Mutations of a minibinder against a Sordariales CSN8/PSMD8/EIF3K domain-containing protein

A loop tyrosine, lying between a phenylalanine-bearing helix and an arginine-rich one, marked the site studied on the target, a CSN8/PSMD8/EIF3K domain-containing protein from Sordariales. All structures, and every gain, loss or lack of change described here, were computed rather than measured.

Target sequence, possibly a single domain: MQRKAGRASSGHSYGHTSTHHGGGGGGGGHYSRLRPVELDPLSEYGLPSKGEKRLLSPKVQESYYSKIAERYLAFCTEAGDKDNLQKQFARLAVADTSSTTSPIISVPPSPLTSAPPTPLPLPTPNSLPTGSFPDITFITADNSSSNSSNNNNNRNKEQDQSGSLPSILSALRKLREALVATQRRDPFTIQVYLFAIRLGILARSFESYYPALLYLLRSVHPFSNLTSVELAECVSYLVLDTACRRQDLAGAFKLRKEYRLNDKKVDGVLRALVGDNYVLWRRVKRGVDGYRVKLMEFADGEVKRRTLMAMGRAYLSLPKEFLEGQMEESWEGLRSRYGVGWELGGEKGEKVVIRKVGRG

Starting minibinder, 79 residues: LLEILDDLDDDDDDDDIIEEILDIIYSLIMKFAANHGHEPEIKHEFIKKADNKLQSLLDNANEELAEAIKANIKMLEAI

The binder faced the target with its second and fourth helices. Its Asp16, Glu19 and Glu67 formed salt bridges with the target's Lys264, Arg271, Arg283 and Arg286, while its C-terminal end rested on the target's Tyr315 and Phe322. Each mutant was compared with the baseline, the best design up to that point. All mutations were in the binder.

For the Ile21→Lys mutant, the predicted strength of binding persisted. Neither side chain at this second-helix position made steady contact with the target, which probably explained why a charge could replace a hydrophobic group there. The mutation was not kept.

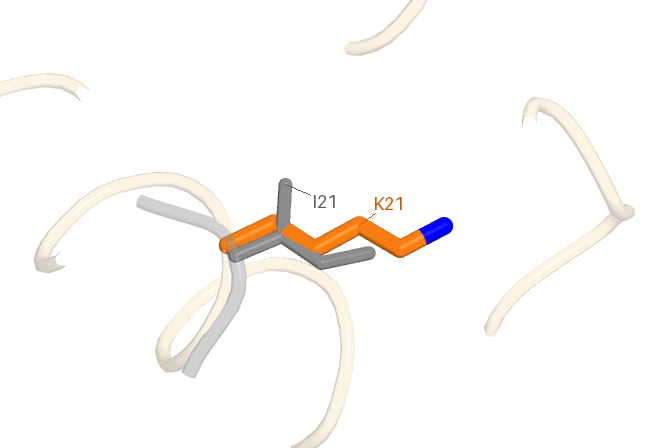
Ile21→Lys, with the old side chain in gray and the new in orange; target residues, blue in these close-ups, are too distant to appear. Each close-up shows one of several predicted models, with close polar atoms joined by dashes; only those that persist from model to model count as bonds in the text.

Ala71→Thr gave better computed binding than the baseline. In the fourth helix, alanine had only grazed the target's Val279 and Gln326; threonine also brushed Tyr278 and Arg282. The slightly larger side chain may have filled spare room, although such light contacts offered only a partial explanation. This mutant became the baseline.

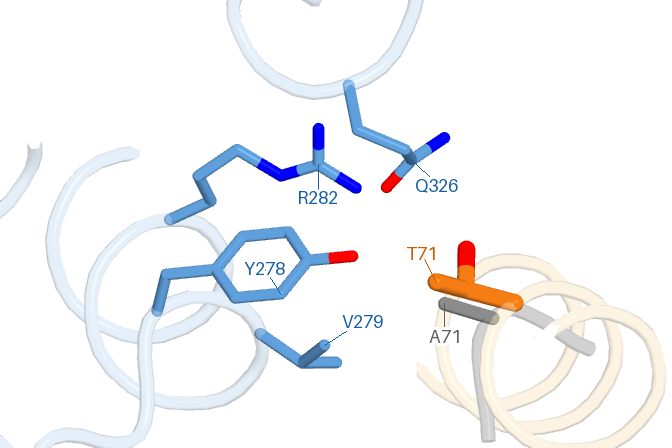
Ala71→Thr with the target's Tyr278, Val279, Arg282 and Gln326.

Versus the baseline, the Ala34→Asn mutant was predicted to be about as good a binder. Alanine, in the second helix, had packed against the target's Ala314, whereas asparagine only skimmed that residue and Arg313. Packing was gained along the fourth helix and lost elsewhere, possibly in balance. Ala34 was retained.

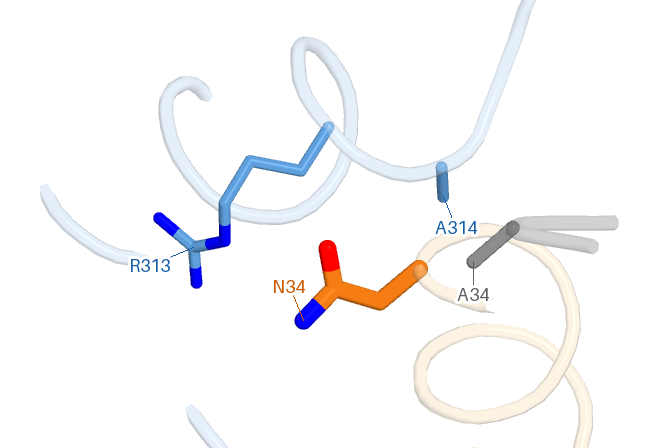
Ala34→Asn with the target's Arg313 and Ala314.

Predicted affinity improved after Ala78→Met. At the end of the fourth helix, alanine had reached only the target's Tyr315, but methionine lay against Leu318, Pro319 and Phe322 as well. Its long, flexible, nonpolar side chain probably covered more of this hydrophobic patch. The gain came even though the binder's Tyr26 lost its hydrogen bond to the backbone of the target's Asp276. Met78 joined Thr71 in the baseline.

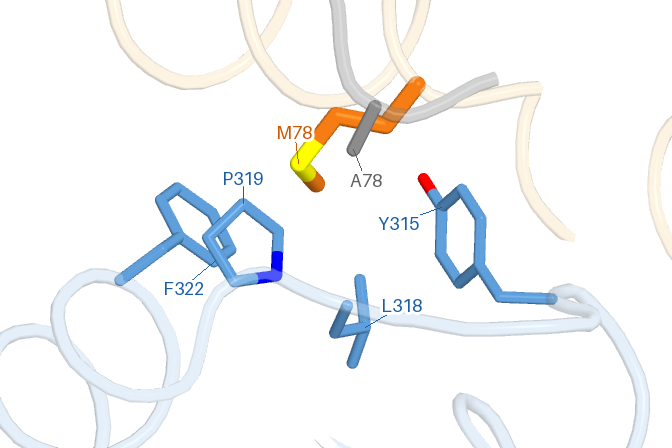
Ala78→Met with the target's Tyr315, Leu318, Pro319 and Phe322.

Lys74→Arg was expected to leave the binder about as able to bind the target. Both side chains packed from the fourth helix onto the target's Phe322, and arginine added a salt bridge to Glu321. Surface ion pairs compete with water and often yield little, which may have applied here. The baseline stayed as it was.

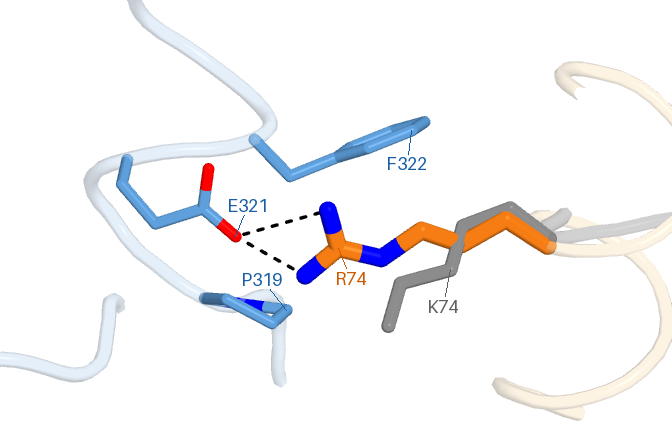
Lys74→Arg with the target's Pro319, Glu321 and Phe322.

With Gly37→Arg/Lys70→Arg/Lys74→Arg, modelled binding strength held steady. Arg37, in a loop where glycine had made no steady contact, hydrogen-bonded to the backbone of the target's Arg313 and packed on Leu316, but also approached the like charge of Arg355. Position 70 stayed out of contact, and Arg74 rested on Phe322 without bridging to Glu321. Repulsion may have offset the new contacts. None of these mutations was adopted.

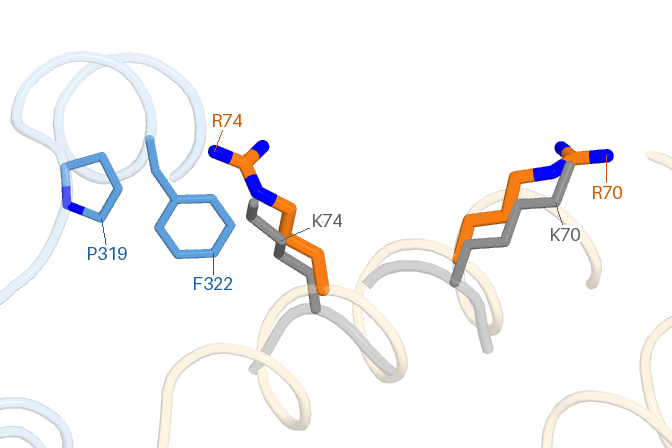
Lys70→Arg and Lys74→Arg with the target's Pro319 and Phe322.

Glu20→Ile gave worse computed binding than the baseline. Neither residue at this second-helix position touched the target steadily, so direct contacts did not explain the decline. Elsewhere, the binder's Tyr26 regained its hydrogen bond, while Ala34 and Met75 lost packing on the target's Arg313 and Tyr278, respectively. Glu20 was retained.

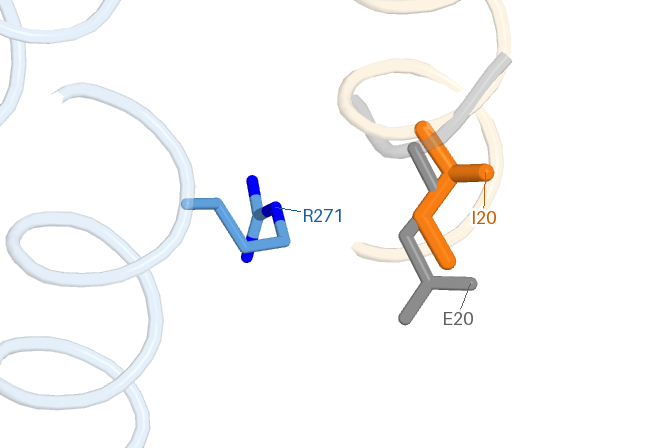
Glu20→Ile with the target's Arg271.

Relative to the baseline, the Glu19→Asp mutant was predicted to bind about equally well. Glutamate had bridged from the second helix to the target's Arg271 and Arg283. The shorter aspartate kept the Arg283 bridge and the packing on Leu280 and Arg283, but no longer paired with Arg271. The binder's Asp23 also lost its bridge to Arg271, while Glu64 gained one to Arg283, suggesting that these charges could rearrange at little cost. The mutation was not carried forward.

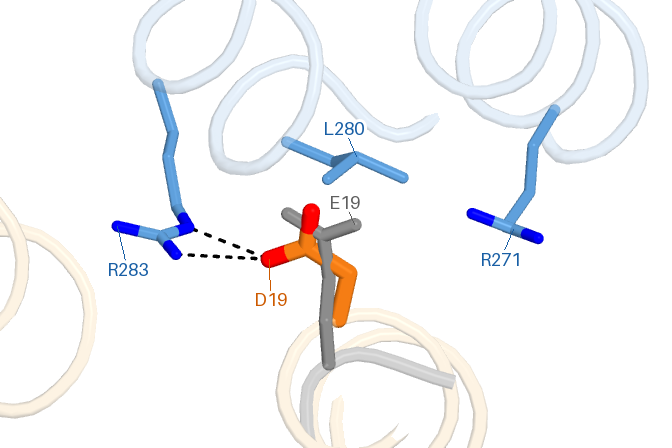
Glu19→Asp with the target's Arg271, Leu280 and Arg283.

Predicted affinity fell sharply after Glu19→Gln/Met75→Phe/Leu76→His, and the binder could no longer be placed on the target with confidence. In the baseline, Met75 had packed from the fourth helix against the target's Tyr278 and Phe322, with its backbone hydrogen-bonded to Tyr315. Leu76 had just grazed Tyr315, and Glu19 had made its salt bridges. A rigid ring at position 75 may have fitted poorly among the target's aromatic residues, but no single mutation could be held responsible. The mutant was discarded.

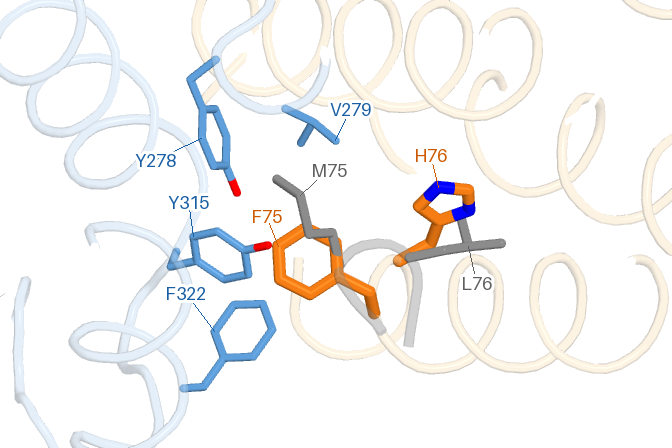
Met75→Phe and Leu76→His with the target's Tyr278, Val279, Tyr315 and Phe322.

Glu20→Met was expected to leave the binder less able to bind the target. Methionine likewise made no steady contact. The binder's Tyr26 again recovered its hydrogen bond, and Met30 lost packing on the target's Met311 and Tyr315. Both replacements of Glu20 exchanged an acid for a nonpolar group, so the cause may have been weaker long-range attraction to the basic site, or an exposed hydrophobic side chain. The baseline was unchanged.

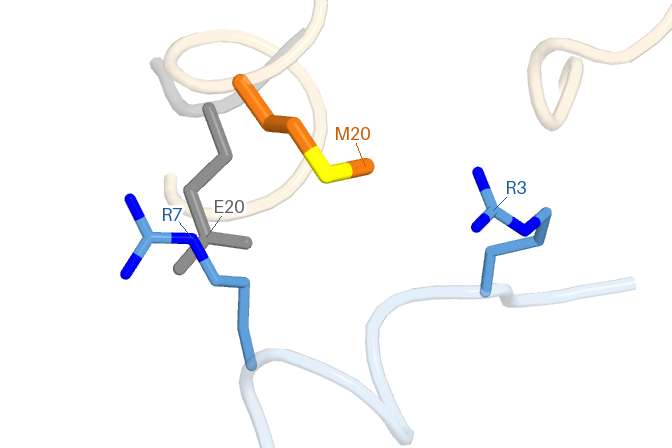
Glu20→Met, with the old binder laid onto the new pose, and the target's Arg3 and Arg7.

For the Lys31→Asn/Ala68→Asp/Lys74→Arg mutant, the predicted strength of binding grew. In the fourth helix, Ala68 had only brushed the target's Val279 and Arg283; aspartate packed on Val279 and formed salt bridges with Arg283 and Arg286. Arg74 paired with Glu321, and position 31, in the second helix, remained out of contact. The binder's other acids changed partners: Asp23 gained Arg283, Glu64 replaced Glu67 at Arg286, and Glu19 released Arg271. Asp68 was a plausible source of the gain, since Lys74→Arg alone had been neutral, but it was not tested separately. All three mutations entered the baseline.

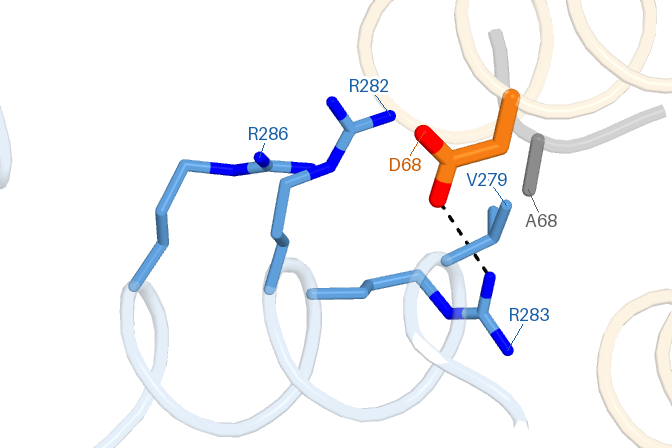
Ala68→Asp with the target's Val279, Arg282, Arg283 and Arg286.

Tyr26→Ala gave far worse computed binding than the baseline. The tyrosine had extended from the second helix across the target's Asn277, Tyr278 and Val279, whereas alanine made only glancing contact with Asn277. The binder's Met30 also lost its packing on Met311. Removing the ring probably left a gap in the middle of the interface. Tyr26 was retained.

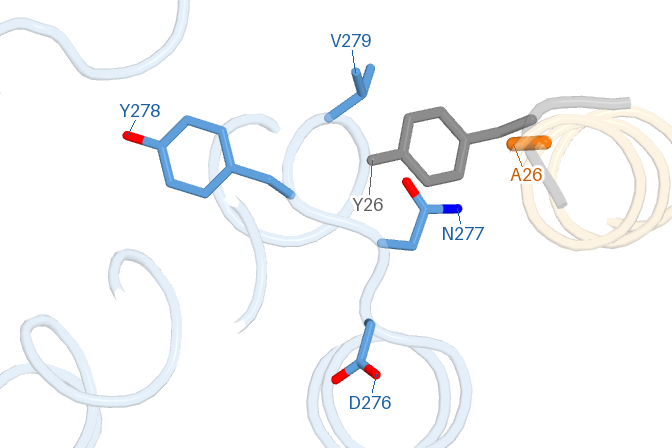
Tyr26→Ala with the target's Asp276, Asn277, Tyr278 and Val279.

Against the baseline, the Glu19→Ala mutant was predicted to be a comparable binder. It gave up a salt bridge and packing with the target's Arg283, which alanine scarcely reached. The binder's Asp23 and Asp68 already paired with that arginine and may have made Glu19 redundant. The mutation was not kept.

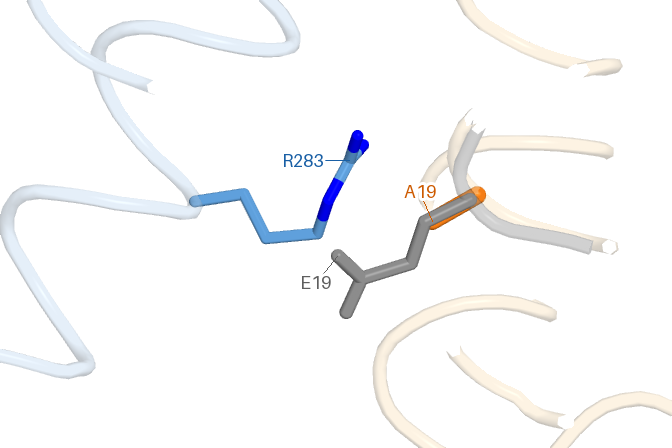
Glu19→Ala with the target's Arg283.

Predicted affinity was essentially unchanged after Gly37→Arg alone. Where the loop glycine had made no steady contact, arginine again hydrogen-bonded to the backbone of the target's Arg313 and lay near Arg355. Attraction and repulsion may once more have cancelled. Gly37 was retained.

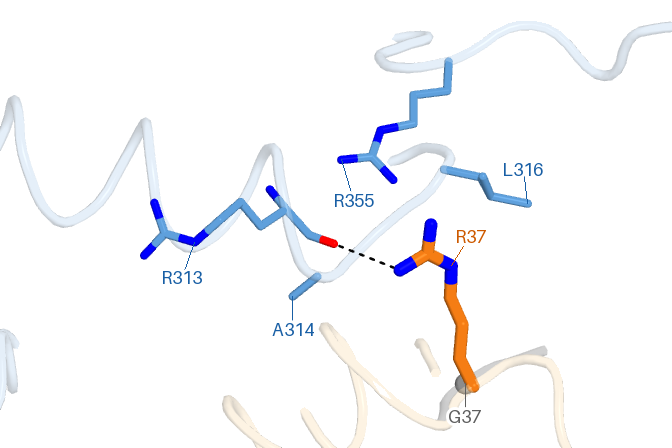
Gly37→Arg with the target's Arg313, Ala314, Leu316 and Arg355.

The best design overall carried Lys31→Asn/Ala68→Asp/Ala71→Thr/Lys74→Arg/Ala78→Met. It was predicted to bind far better than the starting design, and its interface was modelled with confidence.

Final sequence: LLEILDDLDDDDDDDDIIEEILDIIYSLIMNFAANHGHEPEIKHEFIKKADNKLQSLLDNANEELAEDIKTNIRMLEMI

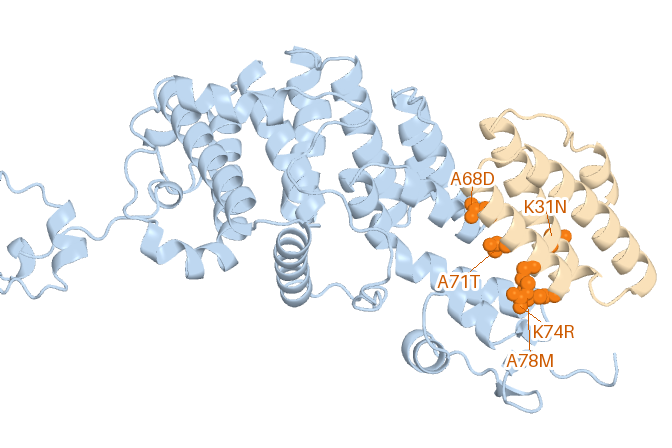
The final complex, with the target in pale blue, the binder in pale orange and side chains that differ from the start as orange spheres.

The predictions favored a binder that covered the target's nonpolar surface and met its arginines with acids. Position 26 called for a large side chain such as tyrosine over the target's Asn277, Tyr278 and Val279, and position 78 for a long hydrophobic one such as methionine against Tyr315, Leu318, Pro319 and Phe322. Threonine was preferred to alanine at position 71. The binder's Met30 and Met75 added packing, although neither was varied alone. Asp23, Glu64 and Asp68 together engaged the target's Arg271, Arg283 and Arg286, with Asp68 supported only as part of a combination. Positions 19, 21, 34, 37 and 74 tolerated the single substitutions tried, and the extra polar contacts at 37 and 74 brought no clear benefit alone. The predictions argued against truncating Tyr26, replacing Glu20 with a nonpolar residue, or combining Gln19, Phe75 and His76.